Recognition of ribosomal protein bS16 by an antibody Fv

The target is bS16, a protein of the bacterial small ribosomal subunit: MVVIRLRRTGSKKKPFYQIVVTEKRNARNGKFIEKVGFFDPILKNKKYFLNRDRILYWKKNGAKLSKRVEKILSF

The starting binder is an antibody Fv with these heavy (HC) and light (LC) chain variable domains: VH: EVKLQESGGGLVQPGGSLKLSCATSGFTFSSYFMYWVRQTPEKRLEWVAYISPSGDNTYYPDTVKGRFTISRDNAKNTLYLQMSRLKSEDTAMYYCARESSEDALDYWGQGTTVTVSS VL: DIVLTQSPSSLSASLGDTITITCHASQNVVFFLSWYQQKPGNIPKLLIYKASNLHTGVPSRFSGSGSGTGFTLTISSLQPEDIATYYCQQSFGDDSTFGGGTKLEIK

The predicted pose of the binder on its target:
Amino acid sequence: MVVIRLRRTGSKKKPFYQIVVTEKRNARNGKFIEKVGFFDPILKNKKYFLNRDRILYWKKNGAKLSKRVEKILSF
Amino acid sequence: EVKLQESGGGLVQPGGSLKLSCATSGFTFSSYFMYWVRQTPEKRLEWVAYISPSGDNTYYPDTVKGRFTISRDNAKNTLYLQMSRLKSEDTAMYYCARESSEDALDYWGQGTTVTVSS
Amino acid sequence: DIVLTQSPSSLSASLGDTITITCHASQNVVFFLSWYQQKPGNIPKLLIYKASNLHTGVPSRFSGSGSGTGFTLTISSLQPEDIATYYCQQSFGDDSTFGGGTKLEIK
């Protein structure tokens, strides 16, 4: 099953997140099919980037969005 | 005024089924994530399910996955919880709650009691 | 699964005291942590959202702090109406888990 979810990168004490398309069975911070954005929680203004066209493509093709991705997309 | 009112609780035998409803008013229901949260007799709070504003995405803990189904009717401003294969551990007060844009449960209903008697 | 561990599980304090309640998350939840108050016989009520923001109508003697895995709720100048159980909740993950609660009594 294909999902769109956050993938943690950066250091243990400085979280930074990629928004990725991946197989549900893959490790949460492991391999992925495509990067479709990022989320930096440290930025005051909730700085994030979404490739909305790619997210829409995958959603139309049956990808399930995590709650956090769904909340970010609604901004 | 935001209002949430649960109904449909009651006494049911183990293995039984029950459907809870939550009638809402005073806000744009279709814009909010909605939750069912239960409180056990030991006073622990446990999320039971939540559902996206459109109803397209549902979320469950493993303890209820496959037995409970959350749904919503946005035309009727009503949230539902279908419970099946009920166990004694499901005995609790069941609350309907709204999740704000700030990711917190800012309004709660009065709750409806479900008792699964052995 | 993100486990929230509250400490202490119960606590007794005097009117006018300042107390702190801690919530530890088993994984980083950034600032997606909220605090709820449940007075005896009442439904839960939101106090703090996003770790440190007071919900509308909450007295300023309540405050929240922390990020990542460690969070605190502080109640200063304890009043009789503060007798309640306090719960933390995280909403960063797909699981939306609660802490076990902290029961506050006033001597």
């Amino acid at each position: 099953m294909v999902v769109i979810r956050l993938r943690r990168t950066g250091s243990k004490k400085k979280p930074f997140y990629q928004i990725v398309v991946t197989e549900k069975r893959n490790a949460r911070n492991g391999k992925f099919i495509e990067k479709v954005g990022f989320f930096d929680p440290i930025l005051k203004n909730k700085k994030y980037f979404l490739n909305r066209d790619r997210i829409l493509y995958w959603k139309k093709n049956g990808a399930k969005l995590s709650k956090r991705v769904e909340k970010i997309l609604s901004f | 005024e935001v209002k949430l009112q649960e109904s449909g609780g009651g006494l049911v035998q183990p293995g039984g089924s029950l459907k809870l409803s939550c009638a809402t008013s005073g806000f744009t229901f279709s814009s909010y994530f909605m939750y069912w949260v239960r409180q056990t007799p030991e006073k622990r709070l446990e999320w039971v399910a939540y559902i996206s504003p459109s109803g397209d995405n549902t979320y469950y803990p493993d303890t209820v996955k496959g037995r409970f189904t959350i749904s919503r009717d946005n035309a009727k401003n009503t949230l539902y919880l279908q419970m099946s294969r009920l166990k004694s551990e499901d005995t609790a007060m069941y609350y309907c709650a709204r999740e704000s844009s700030e990711d917190a449960l800012d309004y709660w209903g009065q709750g409806t009691t479900v008792t699964v008697s052995s | 699964d993100i486990v929230l561990t509250q400490s202490p599980s119960s606590l007794s304090a005097s009117l006018g005291d300042t107390i702190t309640i801690t919530c530890h998350a088993s994984q980083n939840v950034v600032f997606f942590l909220s605090w709820y108050q449940q007075k005896p016989g009442n439904i839960p009520k939101l106090l703090i959202y996003k770790a440190s923001n007071l919900h509308t109508g909450v007295p300023s003697r309540f405050s929240g702090s922390g990020s990542g895995t460690g969070f605190t709720l502080t109640i200063s100048s304890l009043q009789p109406e503060d007798i309640a159980t306090y719960y933390c909740q995280q909403s960063f993950g797909d699981d939306s888990t609660f802490g076990g609660g902290t029961k506050l009594e006033i001597k």

Residues are numbered sequentially along each chain. Binder residues carry the prefix HC or LC, and residues without a prefix belong to the target. All structures and outcomes described here are predicted by a model, and none has been measured.

The site centers on a helical stretch where Lys67, Arg68 and Lys71 surround one acidic residue, Glu70. Leu65 and Ser66 lie in the preceding loop. Nearby, the strand residues Leu6, Tyr17 and Phe39 form a largely nonpolar patch with the loop residue Pro41.

In the starting complex, HC Glu99 and HC Asp103 form salt bridges with the basic helix, HC Phe33 and HC Tyr50 pack against it, and HC Asn57 and HC Tyr59 hydrogen-bond to Glu70. LC Val30, LC Phe32 and LC Phe92 cover the nonpolar patch, while LC Asp94 lies against Ser66 and hydrogen-bonds to the backbone of Lys67. Each variant is made from, and compared with, the best design so far, called the reference.

HC Tyr35→Lys / LC Ser91→Val is strongly disfavored by the calculation. In the reference, HC Tyr35 of CDR-H1 hydrogen-bonds to Lys67, and the backbone of LC Ser91 in CDR-L3 hydrogen-bonds to Arg68. The variant has no reliable binding geometry, so its contacts cannot be read. Repulsion between the new lysine and Lys67 is plausible, but the valine may also contribute.

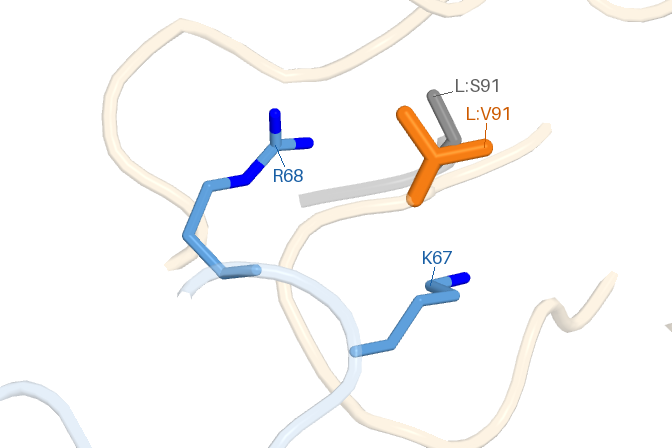
LC Ser91→Val near Lys67 and Arg68, with the old side chain in gray, the new one in orange and target residues in blue. Only one of the repeated predictions is pictured each time, with dashes for its possible hydrogen bonds; the description keeps to bonds found in a majority of the models.

The calculation disfavors LC Phe31→Gly / LC Ser91→Asp. LC Phe31 of CDR-L1 only grazes Pro41, so glycine removes little direct contact, though it may loosen the loop. Aspartate brings a seemingly suitable charge toward the basic helix, yet the complex cannot be modelled with confidence and the cause remains open.

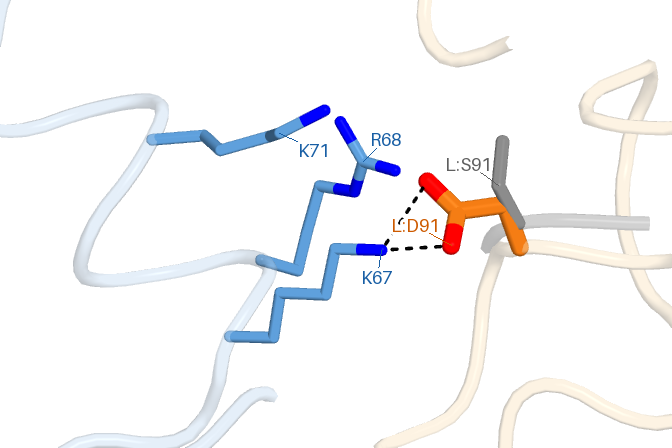
LC Ser91→Asp with Lys67, Arg68 and Lys71.

HC Asp103→Glu / LC Phe92→Tyr, a pair of conservative replacements, is strongly disfavored. HC Asp103 of CDR-H3 bridges Arg68 and Lys71, and LC Phe92 of CDR-L3 rests on Leu6 and Tyr17. No dependable arrangement emerges for the variant. The longer acid may misplace its charge, or the added hydroxyl may suit the nonpolar patch poorly.

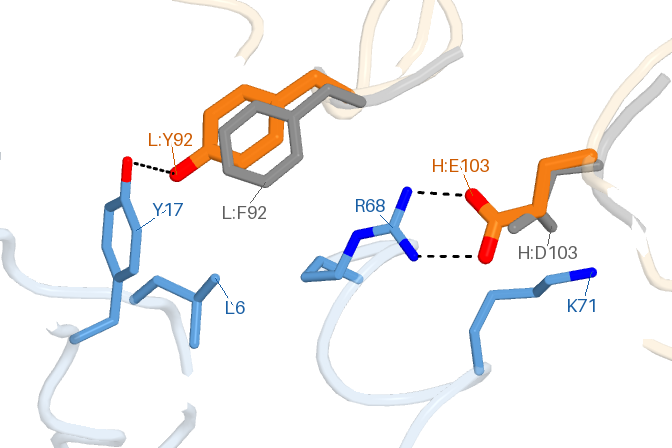
HC Asp103→Glu / LC Phe92→Tyr with Leu6, Tyr17, Arg68 and Lys71.

The variant HC Tyr35→Phe / LC Ser91→Asp is disfavored. Phenylalanine lacks the hydroxyl with which HC Tyr35 can hydrogen-bond to Lys67. The position of the Fv is again uncertain, however, and the loss cannot be assigned to that hydroxyl while LC position 91 also changes.

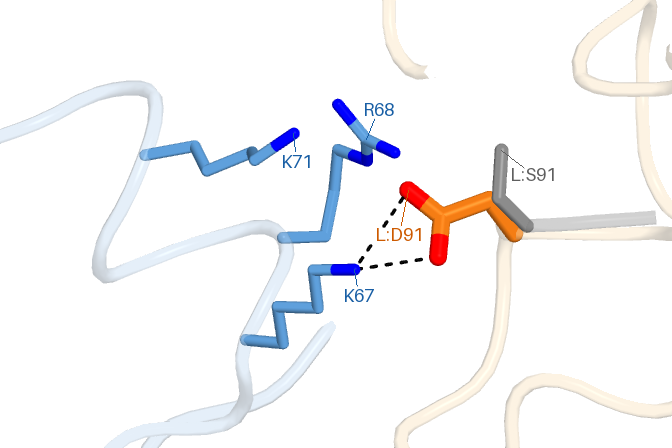
LC Ser91→Asp beside Lys67, Arg68 and Lys71.

On its own, LC Ser91→Asp is disfavored by the calculation. The serine's backbone bond to Arg68 gives way to a complex too uncertain to interpret. The aspartate is therefore enough to set this reference back, and its partners in the earlier pairs need not have been harmful.

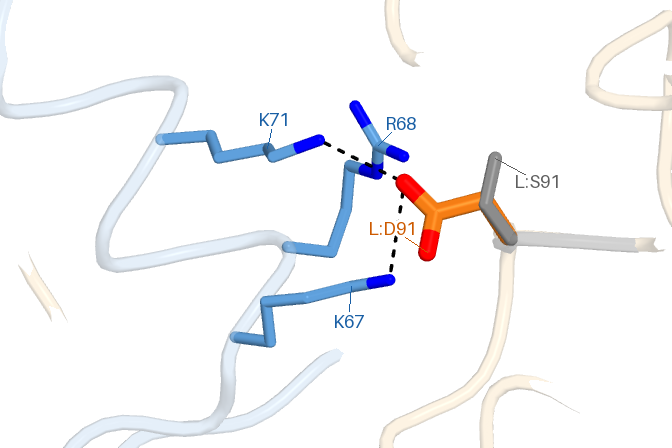
LC Ser91→Asp and the target's Lys67, Arg68 and Lys71.

HC Ser101→Glu / HC Asp103→Thr is disfavored by a wide margin. It moves an acid within CDR-H3, from a position that pairs with Arg68 and Lys71 to one that only brushes Lys71. The model finds no convincing placement. Net charge is unchanged, which suggests that the location of the carboxylate matters.

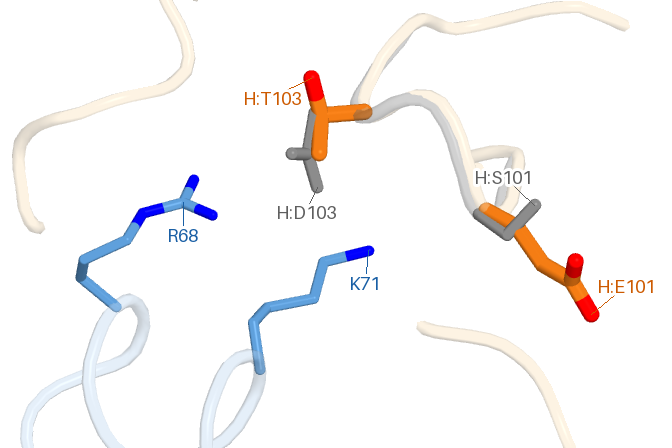
HC Ser101→Glu / HC Asp103→Thr, laid onto the earlier design's pose, with Arg68 and Lys71.

LC Phe32→Tyr is neutral in the calculation. The phenylalanine, in CDR-L1, packs against Phe39 and Arg68, and tyrosine keeps only the Arg68 contact. An added hydroxyl appears tolerable here, but it brings no gain, and the starting design remains the reference.

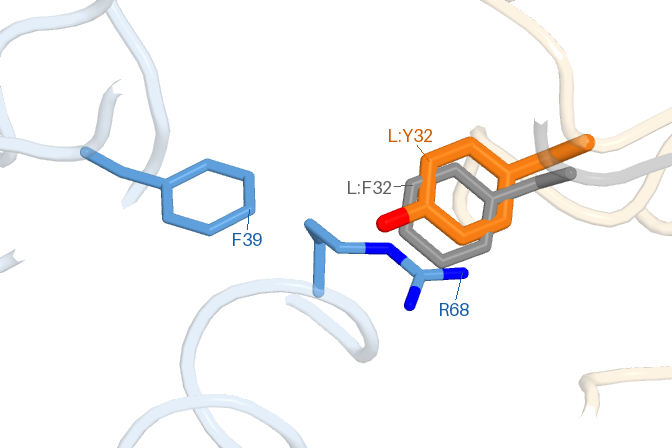
LC Phe32→Tyr with Phe39 and Arg68.

HC Tyr59→Asn / LC Gly93→Glu is favored by the calculation and becomes the reference. HC Tyr59 of CDR-H2 had packed on Lys67 and hydrogen-bonded to Glu70 and the Leu65 backbone. The smaller asparagine merely skims Lys64, but HC Asn57 takes over the bond to Leu65. In CDR-L3, the glycine had hardly reached Lys67, whereas LC Glu93 lies against Arg28, a target loop residue, and forms a salt bridge with it. That new pair is an attractive explanation, although the two replacements are not separated.

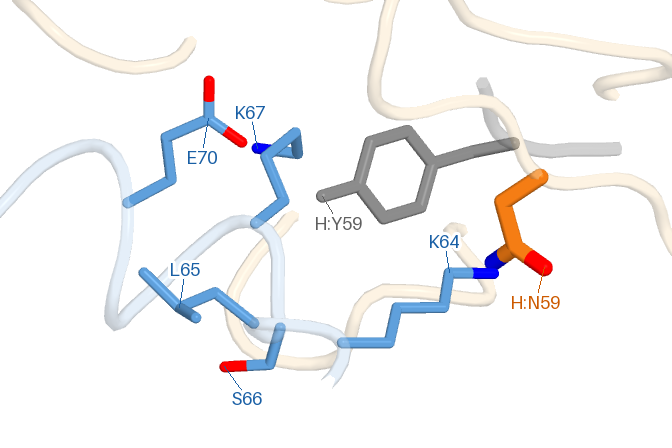
HC Tyr59→Asn with Lys64, Leu65, Ser66, Lys67 and Glu70.

The calculation strongly disfavors HC Tyr50→Arg / HC Ser100→Phe. HC Tyr50 of CDR-H2 packs along Lys67, and the backbone of HC Ser100 in CDR-H3 hydrogen-bonds to Lys71. The variant yields no trustworthy complex. Arginine would put positive charge against a lysine, and phenylalanine could crowd the loop, so either may be responsible.

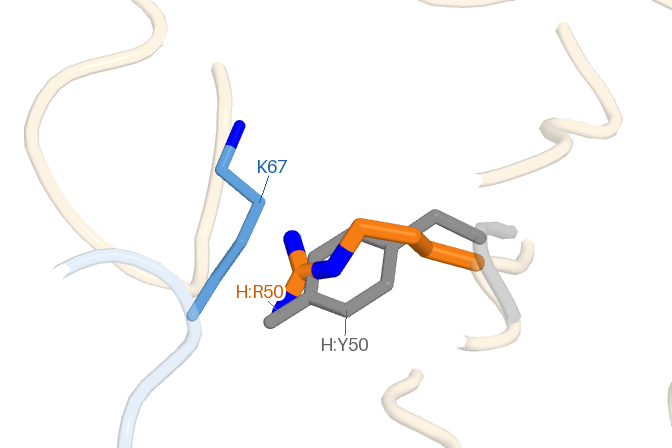
HC Tyr50→Arg next to Lys67.

HC Asp56→Thr / LC Phe92→Trp is disfavored. HC Asp56 of CDR-H2 sits close to the like-charged Glu70, and threonine has no persistent target contact. Tryptophan keeps the packing on Leu6 and Tyr17 and extends it to Phe39 and Arg68. Both changes look helpful, and the one evident drawback is that LC Lys50 now approaches Lys46. The contacts explain this result poorly.

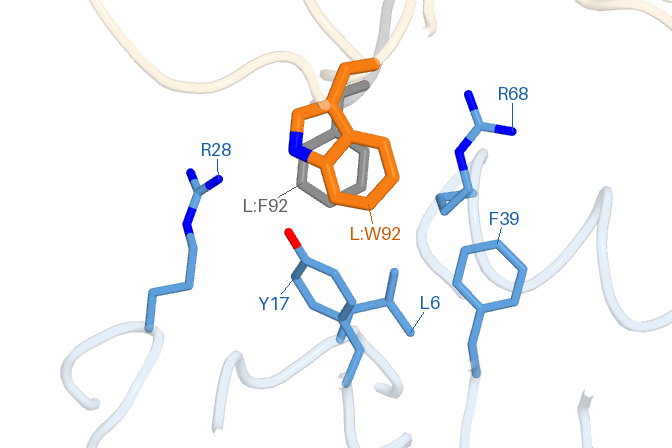
LC Phe92→Trp among Leu6, Tyr17, Arg28, Phe39 and Arg68.

With HC Glu99→Asp / LC Phe92→Tyr, the design is strongly disfavored. HC Glu99 of CDR-H3 forms salt bridges with Lys67 and Lys71, which a shorter acid may struggle to reach. No reliable geometry is available to check this. Tyrosine in place of LC Phe92, over Leu6 and Tyr17, has now accompanied two large losses and could equally be the cause.

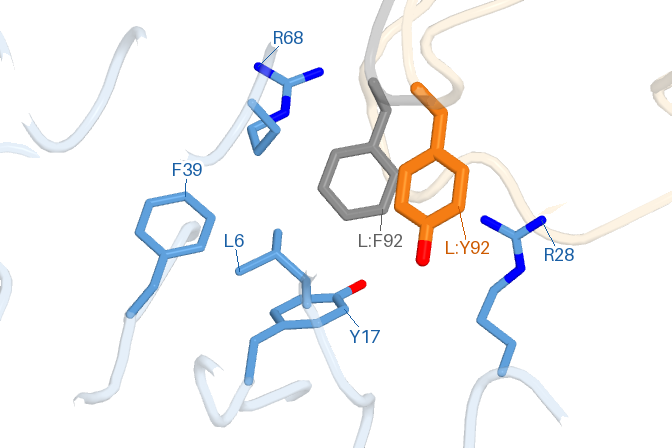
LC Phe92→Tyr with Leu6, Tyr17, Arg28, Phe39 and Arg68.

The single replacement HC Ser52→Lys is strongly disfavored by the calculation. This CDR-H2 serine makes only glancing contact with Glu70. A lysine could in principle pair with that acid, but it would also approach Lys59. The model does not settle on a binding mode, so the reason for the loss in this setting is unclear.

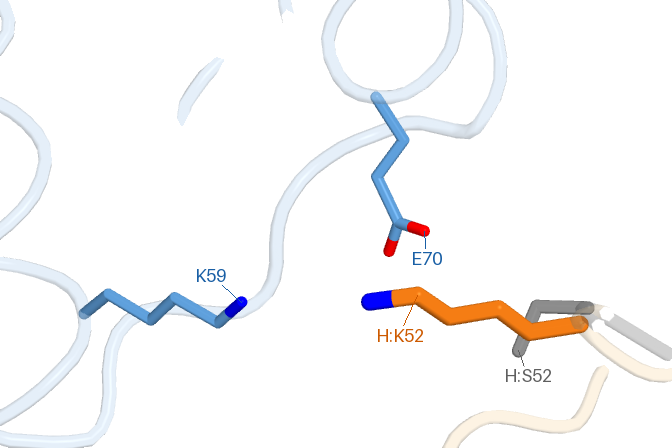
HC Ser52→Lys with Lys59 and Glu70.

HC Ser52→Arg / HC Asn57→Phe is heavily disfavored. Besides placing a long cation near Glu70, it removes the amide of HC Asn57, which hydrogen-bonds to Glu70 and the Leu65 backbone. A phenyl ring can supply neither bond. This is a reasonable source of the loss, but the complex is poorly defined and the arginine may share in it.

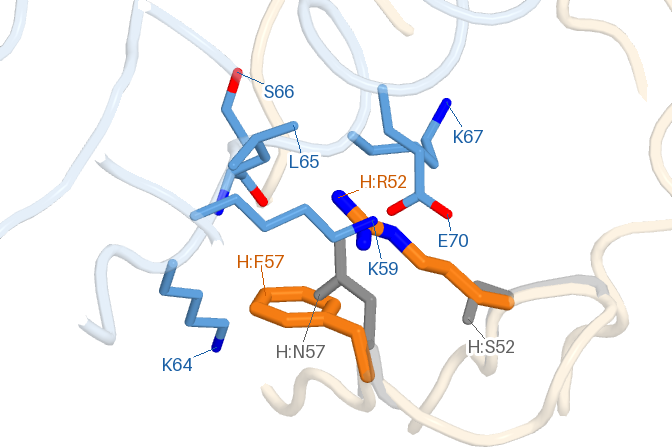
HC Ser52→Arg / HC Asn57→Phe, laid onto the earlier design's pose, with Lys59, Lys64, Leu65, Ser66, Lys67 and Glu70.

LC Glu93→Tyr is disfavored. Tyrosine still packs on Arg28 but cannot form the salt bridge. LC Asp95 pairs with Arg28 instead and LC Phe92 gains contact with Arg68, without making up the difference. Because this is a single replacement, it supports a preference for the acid at LC position 93 over a ring that offers packing alone.

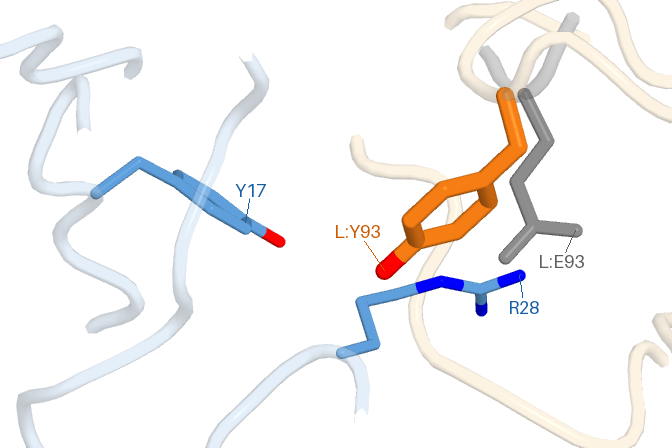
LC Glu93→Tyr with Tyr17 and Arg28.

The calculation disfavors HC Tyr35→Glu / HC Glu99→Tyr, which exchanges a ring and an acid. HC Tyr35 is only marginally in contact with Lys67 in this reference, and glutamate there gains a salt bridge to it. HC Tyr99 packs on Lys67 and Lys71, replacing the salt bridges to both. The HC Ser101 backbone gains a hydrogen bond to Lys71, while HC Phe33 loses its packing on that residue. The original acid, able to serve both lysines, is probably the better placed.

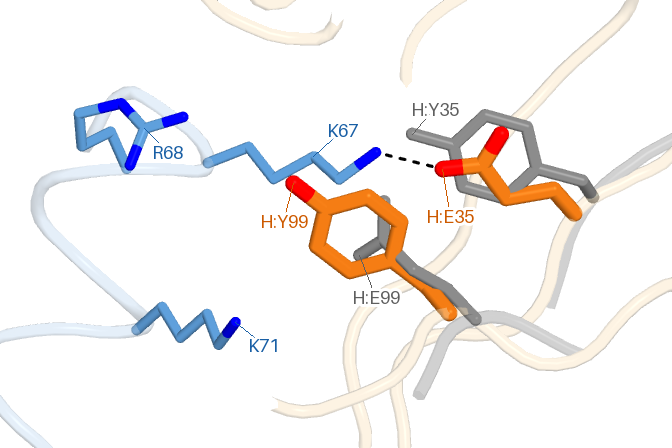
HC Tyr35→Glu / HC Glu99→Tyr with Lys67, Arg68 and Lys71.

LC Ser91→Asp, made in the present reference, is favored by the calculation and is carried forward. The aspartate keeps the backbone hydrogen bond to Arg68 and adds a salt bridge to Lys67. LC Glu93 also comes to pack against Ser66 and hydrogen-bond to it. The same replacement was disfavored in the starting design, which differs only in lacking HC Asn59 and LC Glu93. One or both of these may let CDR-L3 sit where the new carboxylate can be used.

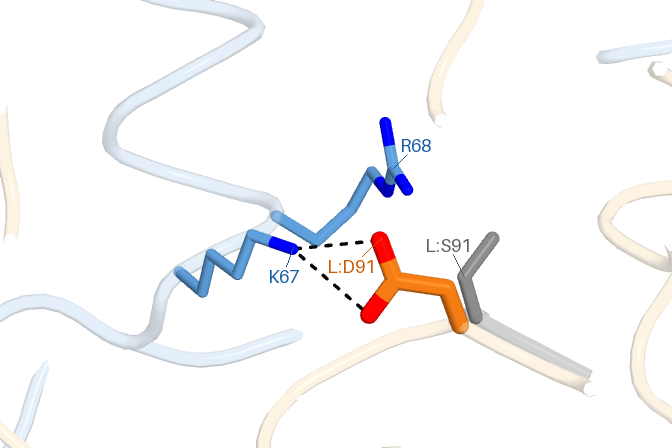
LC Ser91→Asp with Lys67 and Arg68.

LC Phe31→Ile / LC Phe92→Tyr is strongly disfavored. Isoleucine gives up the faint contacts of LC Phe31 with Pro41 and Lys47. LC Tyr92 retains the packing on Leu6 and a backbone hydrogen bond to Arg68, but loses Tyr17. Its neighbor LC Glu93 loses the Arg28 salt bridge and its packing on Ser66 and Arg68. The hydroxyl may displace CDR-L3, which would fit all the variants containing this tyrosine, though none tests it alone.

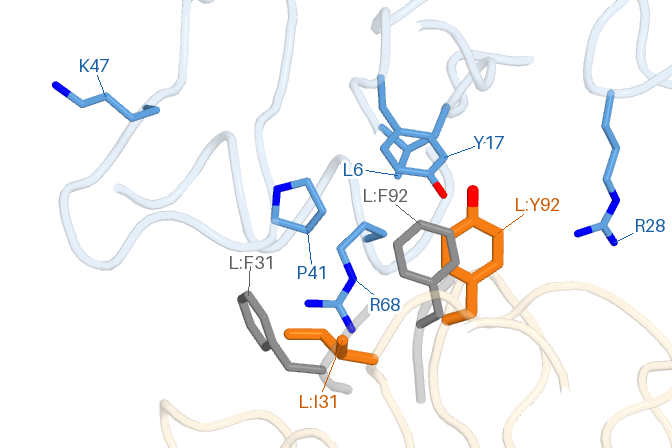
LC Phe31→Ile / LC Phe92→Tyr with Leu6, Tyr17, Arg28, Pro41, Lys47 and Arg68.

HC Phe33→Trp / HC Ser52→Lys is favored and becomes the reference. In CDR-H1, tryptophan packs on Lys67, Glu70 and Lys71, as phenylalanine did, with a broader ring. Where the serine scarcely met Glu70, HC Lys52 packs against it and forms a salt bridge, despite the nearby positive charge of Lys59. This lysine was strongly disfavored earlier, without HC Trp33 and LC Asp91. Either may help to position it, and the gain cannot be divided between the two new residues.

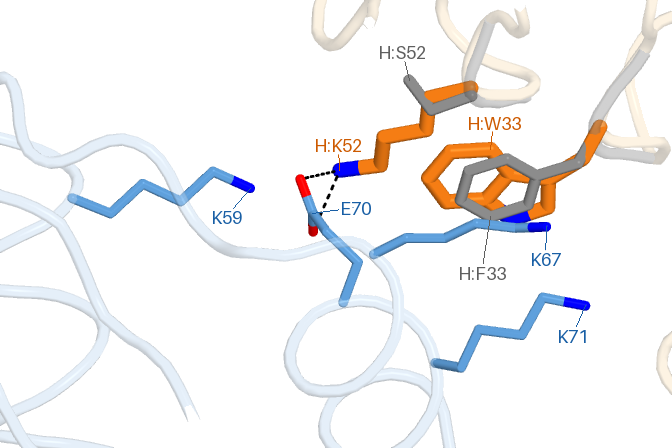
HC Phe33→Trp / HC Ser52→Lys with Lys59, Lys67, Glu70 and Lys71.

This variant is the best design overall: VH: EVKLQESGGGLVQPGGSLKLSCATSGFTFSSYWMYWVRQTPEKRLEWVAYIKPSGDNTNYPDTVKGRFTISRDNAKNTLYLQMSRLKSEDTAMYYCARESSEDALDYWGQGTTVTVSS VL: DIVLTQSPSSLSASLGDTITITCHASQNVVFFLSWYQQKPGNIPKLLIYKASNLHTGVPSRFSGSGSGTGFTLTISSLQPEDIATYYCQQDFEDDSTFGGGTKLEIK

It carries HC Phe33→Trp / HC Ser52→Lys / HC Tyr59→Asn / LC Ser91→Asp / LC Gly93→Glu and is strongly favored over the starting design, with moderate confidence in the predicted interface. LC Glu93 now also packs on Arg5, Leu6 and Arg68 and hydrogen-bonds to the Leu6 backbone. Some like charges remain close, including HC Asp56 near Glu70 and the framework residue HC Lys65 near Lys24.

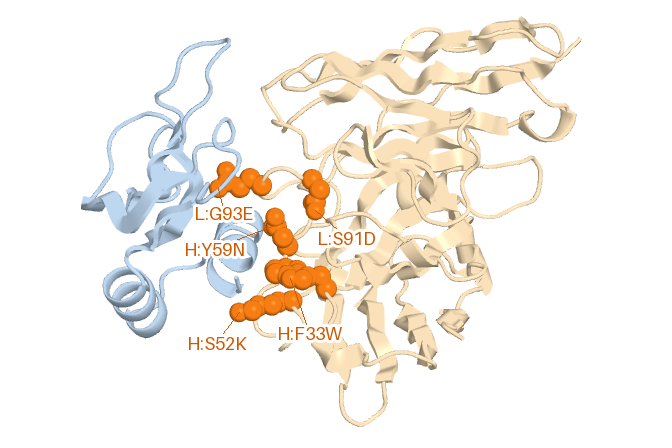
The whole final complex, with the target in pale blue, the binder in pale orange and the side chains that differ from the start as orange spheres.

Against this surface of bS16, the predictions favor well-placed acids flanked by aromatic packing. HC Glu99, HC Asp103 and LC Asp91 meet Lys67, Arg68 and Lys71, and LC Glu93 reaches Arg28. Rings at HC positions 33, 35 and 50 line the helix, while Glu70 takes an amide from HC Asn57 and a cation from HC Lys52. The nonpolar patch is best served by LC Val30, phenylalanine at LC position 92, and phenylalanine or tyrosine at LC position 32.

The predictions argue against moving or resizing the CDR-H3 acids, putting cations beside Lys67, replacing HC Asn57 with a ring, or enlarging LC Phe92, although each of these lessons comes from paired replacements. They also show that complementary charge is not sufficient. LC Asp91 is favored only once HC Asn59 and LC Glu93 are present, and HC Lys52 only in a design that also has HC Trp33 and LC Asp91, so these residues are best kept together.